The target was a cupin domain-containing protein from Hyphomicrobium sp.

Target sequence: MNIHDVSTLLDAMPVAHVTPDMSEGDAIDCMRVLGTFQGCLMGLVHFHGQTGWERHAGGDEMLFILEGETELTQLTPDGEIQKTARKGDVVQIPAGVWHSQRTLSPVKLMFLTVSEGSEGRATRPTGP

Starting nanobody, numbered sequentially along its chain: EVQLVESGGGLVQAGGSLRLSCVASGISSGLYGMAWYRQPPGNERDWVATINGGITEYADSVKGRFTVSRDNAKNTLYLQMNSLEPEDTATYYCWDEVKEIWGQGTLVTVSS

In silico complex, binder last:
């Protein structure tokens, strides 16, 4: 049995300034991974900036926003959906859907993400 | 299958330095939480250092002398060991905290 003091752990993490062209290695270095949960990585990030585009074919992604405010963009067959999430919000992102974040303030969040089969791109994906 | 392979061990005089490497091979999504342990001759395996999220932690006995780092582009974990003492003599193991796998170990012998 493991108990994680998420608030204390996130408070110890300096803010990572992220850009869309950030390398995968640099992105992994910004994550504090706590373990796995039902095949997902369970982890923490503290960041500010614009992410690249990601999708996770292996399953839905969950983000729990613990501090700050972030604008999420999700591509759909009919265009795009853009919504803002803030402290206390849980975001569920469907498997296989391209998404990105632009933070409005530094964000502390917990994530559940399937890493196998995940893809990232610096620029907006084209096509279906 | 994922495997961890340590290298860089050897015989060194007290006061010397060594750099250990731990390379992950096989299907891997990266090195998230990684640690070094060591097993002195005739003793149990002891924790040495951990790196996770760019945050490093060290056992008191090695703090200030050892530095853990990683290069996720190369799937490699490092341990820079400076100011080595005979008490640092051990087989050093890398541990992947997420995948829960051990490396095979690399022997470090520090002579007086």
């Amino acid at each position: 049995m493991n108990i994680h003091d998420v608030s204390t752990l996130l408070d110890a993490m300096p803010v990572a300034h992220v850009t869309p062209d950030m390398s995968e290695g640099d992105a992994i270095d910004c994550m504090r991974v706590l373990g796995t949960f039902q095949g997902c990585l369970m982890g923490l990030v503290h960041f500010h900036g614009q992410t690249g585009w990601e999708r996770h074919a292996g399953g839905d992604e969950m983000l729990f926003i613990l501090e700050g405010e972030t604008e999420l963009t999700q591509l759909t067959p009919d265009g795009e959906i853009q919504k803002t999430a803030r402290k206390g919000d849980v975001v569920q992102i469907p498997a296989g859907v391209w998404h990105s974040q632009r933070t409005l303030s530094p964000v502390k969040l917990m994530f559940l993400t399937v890493s196998e089969g995940s893809e990232g791109r610096a620029t907006r994906p084209t096509g279906p | 299958e994922v495997q961890l392979v340590e290298s860089g061990g050897g015989l060194v005089q007290a006061g010397g330095s060594l750099r250990l490497s731990c390379v992950a091979s096989g299907i891997s999504s990266g090195l998230y939480g990684m640690a070094w342990y060591r097993q002195p001759p005739g003793n149990e395996r002891d924790w040495v250092a951990t790196i996770n999220g760019g945050i490093t932690e060290y056992a008191d006995s090695v703090k200030g002398r050892f530095t853990v780092s990683r290069d996720n582009a190369k799937n490699t974990l490092y341990l820079q060991m400076n100011s080595l003492e005979p008490e640092d003599t051990a087989t050093y193991y890398c541990w992947d905290e997420v995948k829960e796998i051990w490396g095979q170990g690399t022997l470090v012998t520090v002579s007086s």

Every structure and effect on binding described here was computed, not measured.

## Mutant 1

Y32W+N52M+G53I changed three contacting binder residues. Y32 had packed against target I28, M31, V33 and L41. N52 had rested on target R32 and hydrogen-bonded to the V33 backbone, while G53 had shared a backbone hydrogen bond with target M31. The combination was predicted to weaken binding greatly, so the starting design remained the reference. No reliable pose emerged, possibly because the larger side chains crowded the interface.

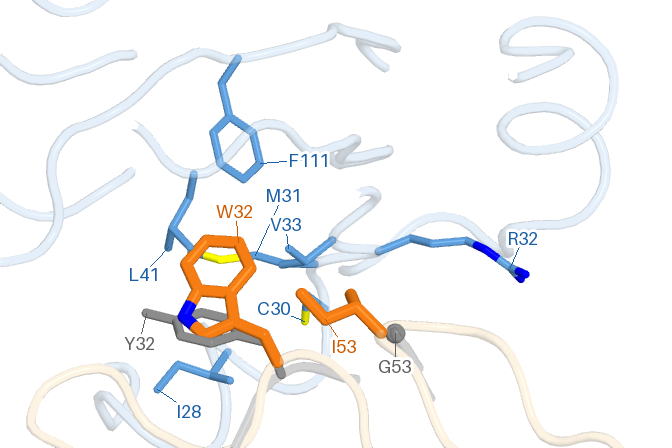
Y32W and G53I are overlaid on the reference pose near target I28, M31, V33 and L41, with old side chains gray, new ones orange and target residues blue. Each close-up shows one of several predicted models, with close polar atoms joined by dashes; the description keeps to bonds found in a majority of the models.

## Mutant 2

In Y32L+G54S+V98A, the tyrosine changed alongside binder G54, whose backbone had bonded to that of target D29, and V98, which had leaned on target V33. Binding was predicted to weaken. S54 kept the backbone bond, but L32 lost target M31 and A98 only grazed the surface. Binder I55 also left target M13, while N72 gained a bond to the target G25 backbone. Thinner hydrophobic packing was a plausible cause.

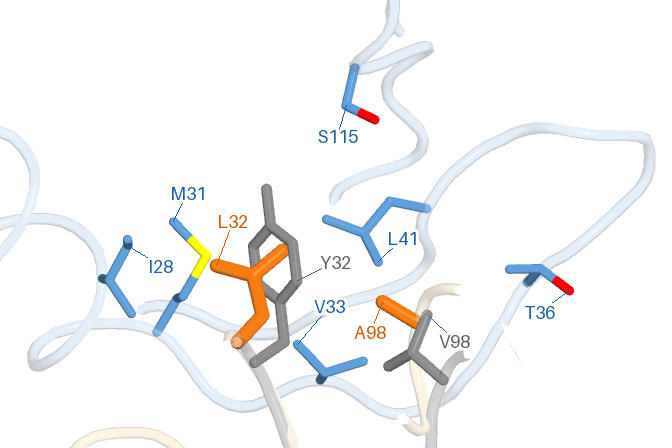
Y32L and V98A appear with target I28, M31, V33, T36 and L41.

## Mutant 3

G53F+V98F put aromatic rings where the binder had met the backbone of target M31 and packed on target V33. The pair was predicted to weaken binding sharply. The complex could not be modelled with confidence, and one or both rings may have lacked room.

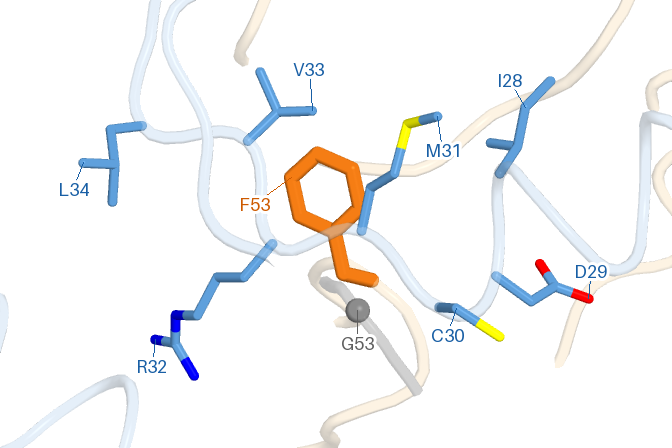
G53F is superimposed on the reference pose beside target D29, M31 and R32.

## Mutant 4

S28G+I55A trimmed binder S28, which had no stable contact, and I55, which had packed on target M13. Predicted binding was essentially unchanged, and the reference stayed. A55 only brushed target R32, and binder N72 again bonded to the target G25 backbone. The M13 contact therefore seemed dispensable.

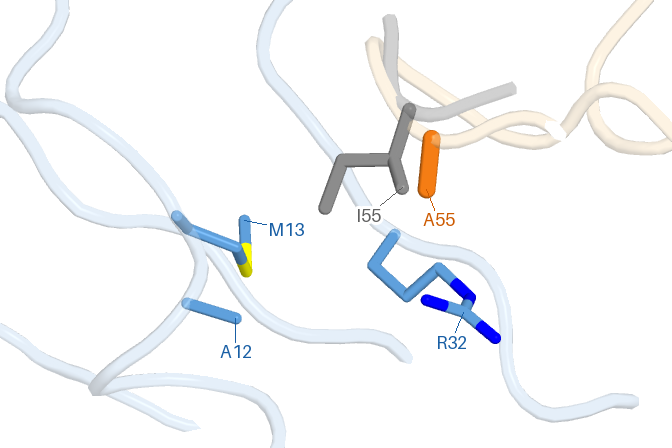
I55A is shown with target A12, M13 and R32.

## Mutant 5

S29A+K99N altered binder S29, which had lightly touched target I28 and S115, and K99, which had no consistent partner. These mutations were predicted to weaken binding. A29 kept only the faint I28 contact, and binder N72 gained the bond to target G25. The contacts did little to explain the loss, though removing a positive charge may have mattered.

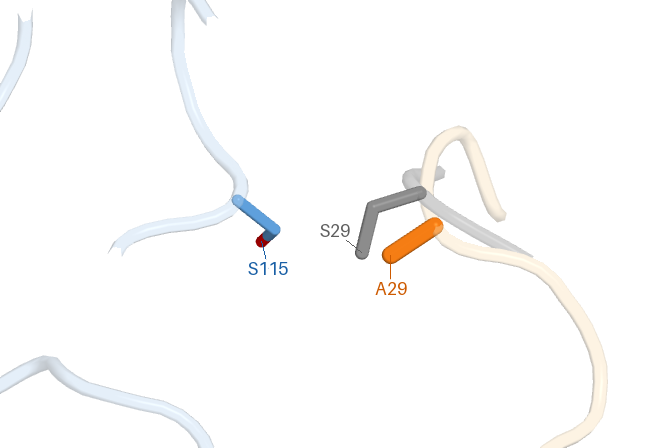
S29A is drawn beside target S115.

## Mutant 6

Before G30A+G54R+I55A, binder G30 had grazed target I28, G54 had bonded to the target D29 backbone, and I55 had rested on target M13. The set was predicted to strengthen binding and became the reference. R54 kept the backbone bond, added another to the D29 backbone and packed against that residue, while both alanines made only light contact. Binder N52 gained packing on target V33, and N72 the G25 bond. Arginine's fuller engagement of the acidic helix residue D29 was a likely contributor, although no salt bridge appeared and its effect was not isolated.

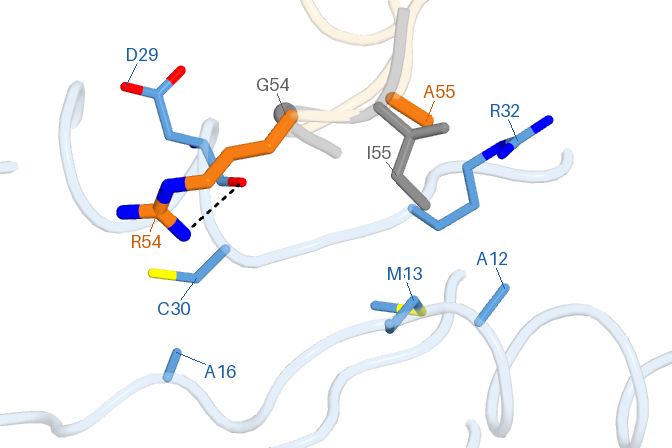
G54R and I55A are shown near target M13, D29, C30 and R32.

## Mutant 7

S28N+N52Y+E57I replaced binder N52, which had lain against target R32 and V33, plus S28 and E57, which had skimmed target E116 and R32 respectively. Binding was predicted to weaken severely, and the pose became uncertain. Tyrosine probably could not reproduce the short asparagine's bond to the V33 backbone, though the other mutations may have contributed.

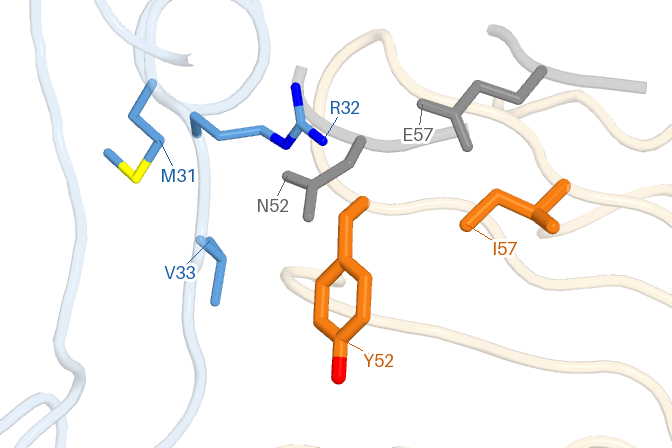
N52Y and E57I appear beside target M31, R32 and V33.

## Mutant 8

Y32I+G53D+R54N changed the binder's tyrosine on the hydrophobic patch, its glycine lightly touching target I28, D29 and M31, and its arginine on D29. Together they were predicted to weaken binding greatly. No dependable pose was found. Placing aspartate near the acidic D29 while removing arginine may have added repulsion to a loss of aromatic packing.

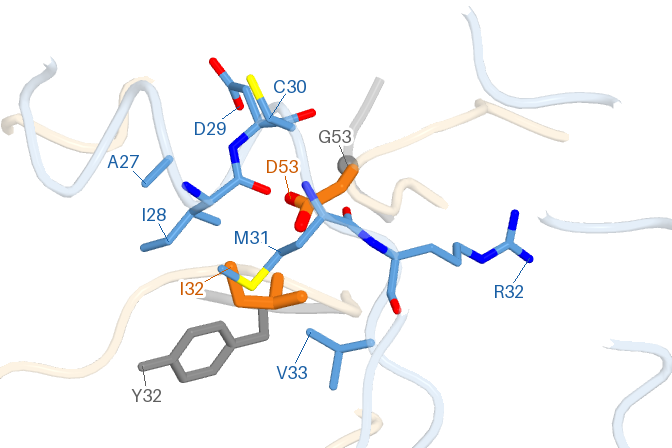
Y32I and G53D are laid onto the reference pose near target I28, D29, M31 and V33.

## Mutant 9

Y32G+A55G removed the binder side chain spanning target I28, M31, V33 and L41, along with a methyl group that had brushed target R32. This was predicted to weaken binding by a wide margin. The binder could not be placed reliably. Given how little A55 had touched, losing the tyrosine was the likelier cause, although added loop flexibility could also have hurt.

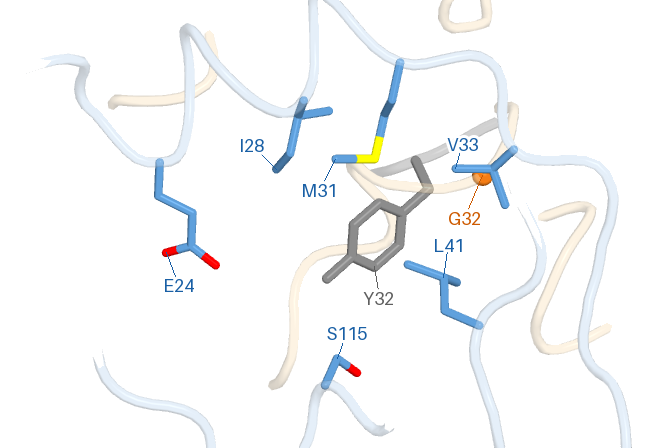
Y32G is overlaid on the reference pose among target I28, M31, V33 and L41.

## Mutant 10

A30I+N52Y+G53Y enlarged binder A30, which had grazed target I28, and the N52 and G53 pair, which had lain along the target from I28 to V33. Binding was again predicted to weaken sharply, with no trustworthy pose. Two adjacent rings in CDR2 probably obstructed its close approach to the target backbone.

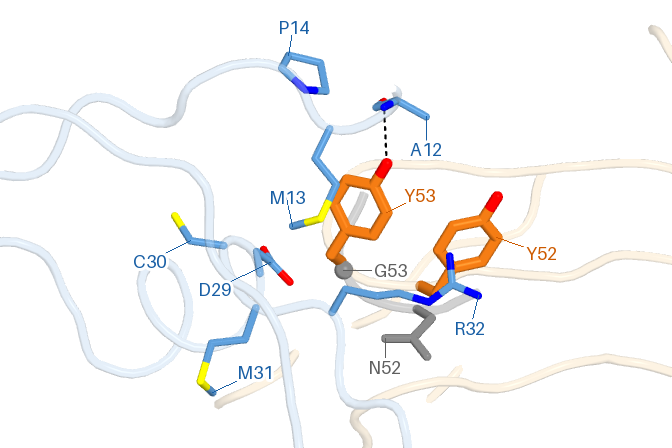
G53Y and N52Y are drawn with target M13, D29, M31 and R32.

## Mutant 11

G33R+R54G+A55I gave a side chain to binder G33, which had lacked a steady contact, and reverted R54, on target D29, and A55, near target R32. Predicted binding held about level, and the reference was retained. G54 kept only its backbone bond, but binder R33 packed on target V33 and bonded to its backbone. Target R32 gained packing from I55 and a salt bridge from binder E57. These gains may have offset the reduced contact at D29.

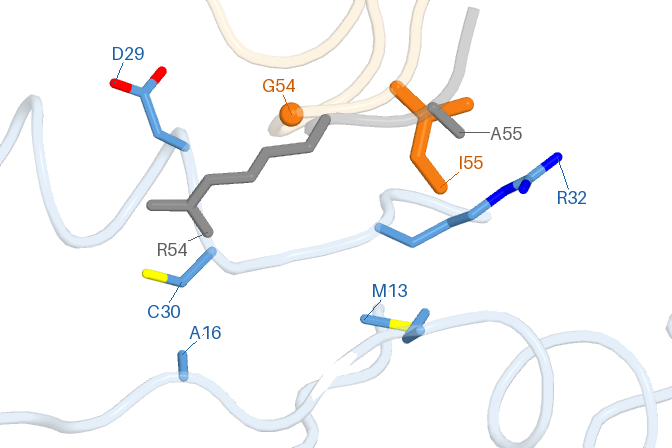
R54G and A55I appear with target M13, D29 and R32.

## Mutant 12

N52H+R54G+A55I paired the same reversions with a change to binder N52, which had packed on target R32 and V33 and bonded to the latter's backbone. The mutant was predicted to weaken binding greatly. H52 preserved those contacts, but G54 lost its bond to target D29, and I55 only skimmed target A12 and R32. Because glycine had made that bond in other designs, the bulkier histidine may have displaced the loop.

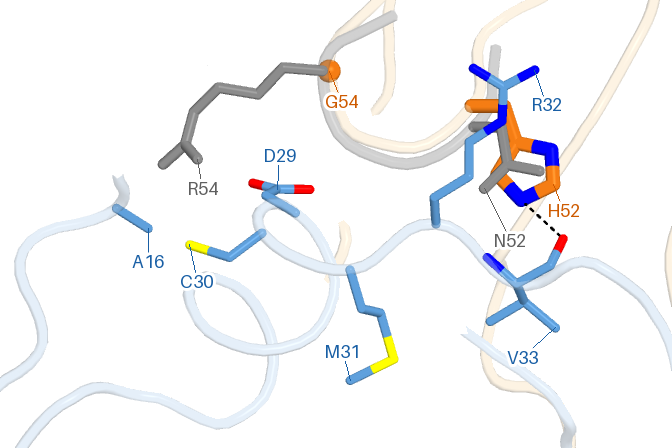
N52H and R54G are shown against target D29, M31, R32 and V33.

## Mutant 13

S28L+N52T exchanged binder S28, in faint contact with target E116, and N52, the partner of target R32 and V33. These changes were predicted to weaken binding severely and left the pose unresolved. Threonine is small and polar, so the result hinted that position 52 needed asparagine's particular reach and shape, though S28L could not be excluded.

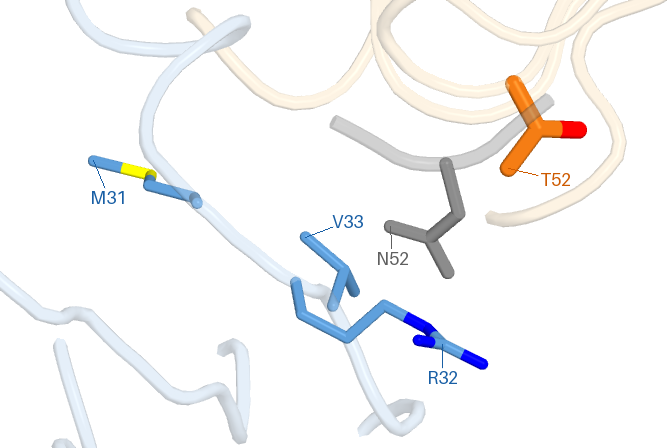
N52T is drawn beside target M31, R32 and V33.

## Mutant 14

A30R+E100K placed positive charges at binder A30, which had brushed target I28, and E100, which had no regular contact. Binding was predicted to stay about the same, and neither mutation was kept. R30 packed on target E24 and I28 and formed a salt bridge with E24, while K100 found no partner. The contacts did not explain the lack of gain, although an indirect cost of E100K was possible.

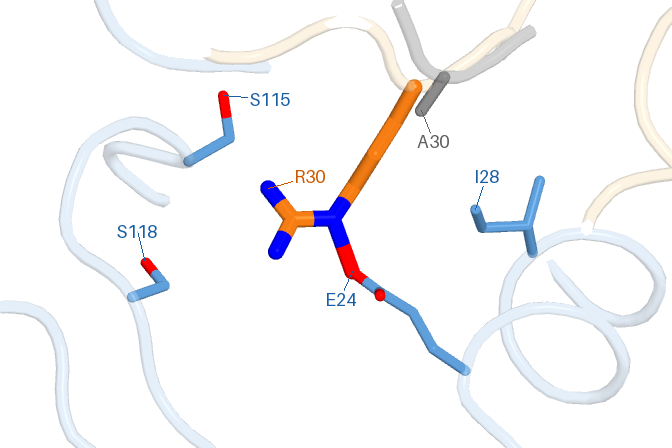
A30R appears with target E24, I28, S115 and S118.

## Mutant 15

Of the binder residues changed in S28G+G33L+E97D, S28 had grazed target E116, while G33 and E97 had made no lasting contact. The mutant was predicted to strengthen binding and took over as the reference. L33 packed on target V33, whereas G28 and D97 had no steady partners. Extra hydrophobic cover over that strand residue was the simplest explanation, though changes in loop shape could have contributed.

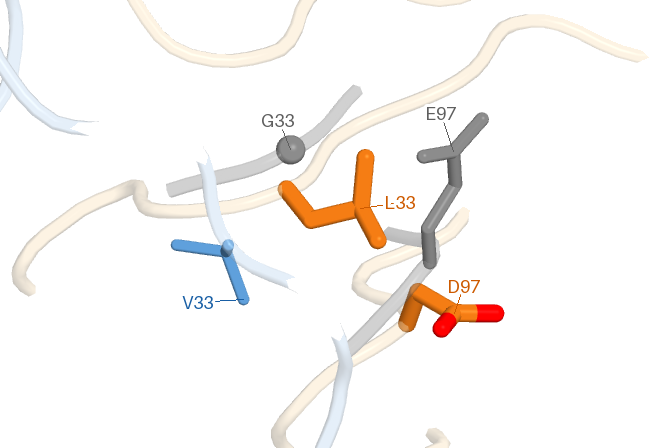
G33L and E97D are shown with target V33.

## Mutant 16

Y32M+L33V+R54N altered binder Y32 on the hydrophobic patch, L33 on target V33, and R54 on target D29. Binding was predicted to weaken. M32 still reached target I28, M31 and L41 but lost V33, which the binder's new valine continued to touch. N54 bonded to the D29 backbone without arginine's packing. Reduced packing at both sites was a plausible reason.

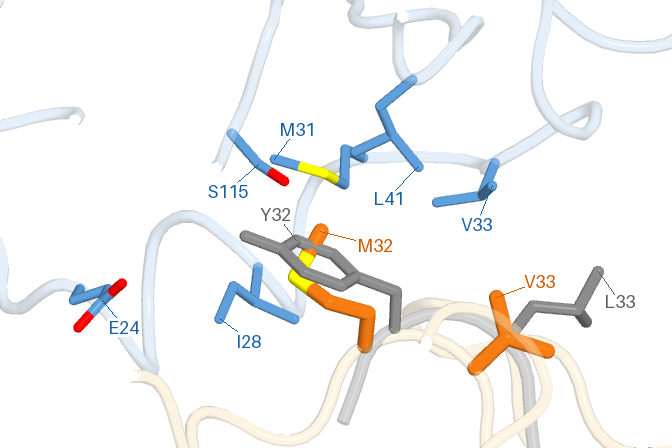
Y32M and L33V appear among target I28, M31, V33 and L41.

## Mutant 17

S29A+A30R changed binder S29, by then without a stable contact, and A30, which had skimmed target E24 and I28. The pair was predicted to strengthen binding and became the reference. R30 again packed on both residues and formed the E24 salt bridge, A29 had no steady partner, and binder Y32 gained packing on target S115. Arginine seemed to suit this helix, offering charge to E24 and a hydrocarbon stem to I28. Since the same contacts brought no gain in mutant 14, any benefit appeared to depend on the accompanying mutations.

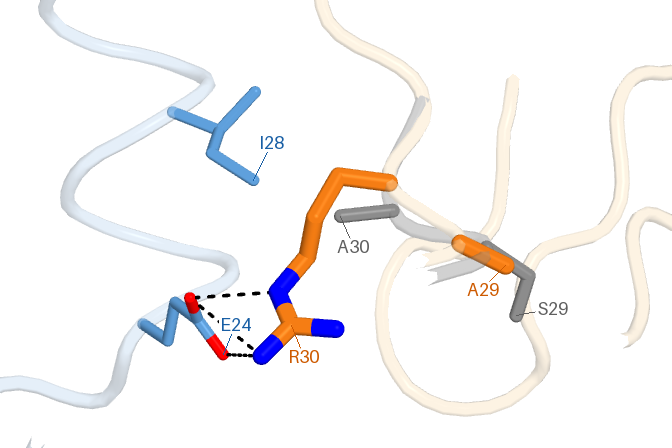
A30R and S29A are drawn near target E24 and I28.

## The best design

Mutant 17 was the best overall. It carried S28G+S29A+G30R+G33L+G54R+I55A+E97D, which together were predicted to strengthen binding greatly over the start, with a confidently modelled interface.

Final sequence: EVQLVESGGGLVQAGGSLRLSCVASGIGARLYLMAWYRQPPGNERDWVATINGRATEYADSVKGRFTVSRDNAKNTLYLQMNSLEPEDTATYYCWDDVKEIWGQGTLVTVSS

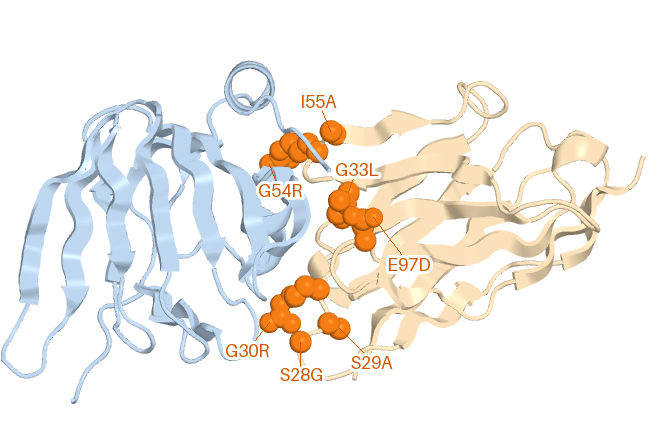
The whole final complex is shown with the target pale blue, the binder pale orange and the side chains that differ from the start as orange spheres.

## What the target wanted

The predictions favored hydrophobic cover over target I28, M31, V33 and L41. Binder Y32 spanned all four, supported in the final design by L33 on V33 and V98 on L41. In CDR2 they favored N52, bonded to the target V33 backbone, followed by glycine at 53.

Around that core, they favored basic and polar side chains facing the target's acidic residues. Binder R30 paired with target E24, and R54 packed on target D29, which also received a salt bridge from framework R70 and a hydrogen bond from framework N72. Binder K99 formed a salt bridge with target E116 in the final model, a reason to keep it positive. Binder positions 28 and 55 tolerated small residues.

The predictions argued against replacing binder Y32, N52 or G53. Every mutant that did so was predicted to weaken binding, usually greatly, although each carried more than one mutation. The modelled gains came from designs that preserved these three residues and added contacts beside them, at positions 30, 33 and 54, which had all begun as glycine.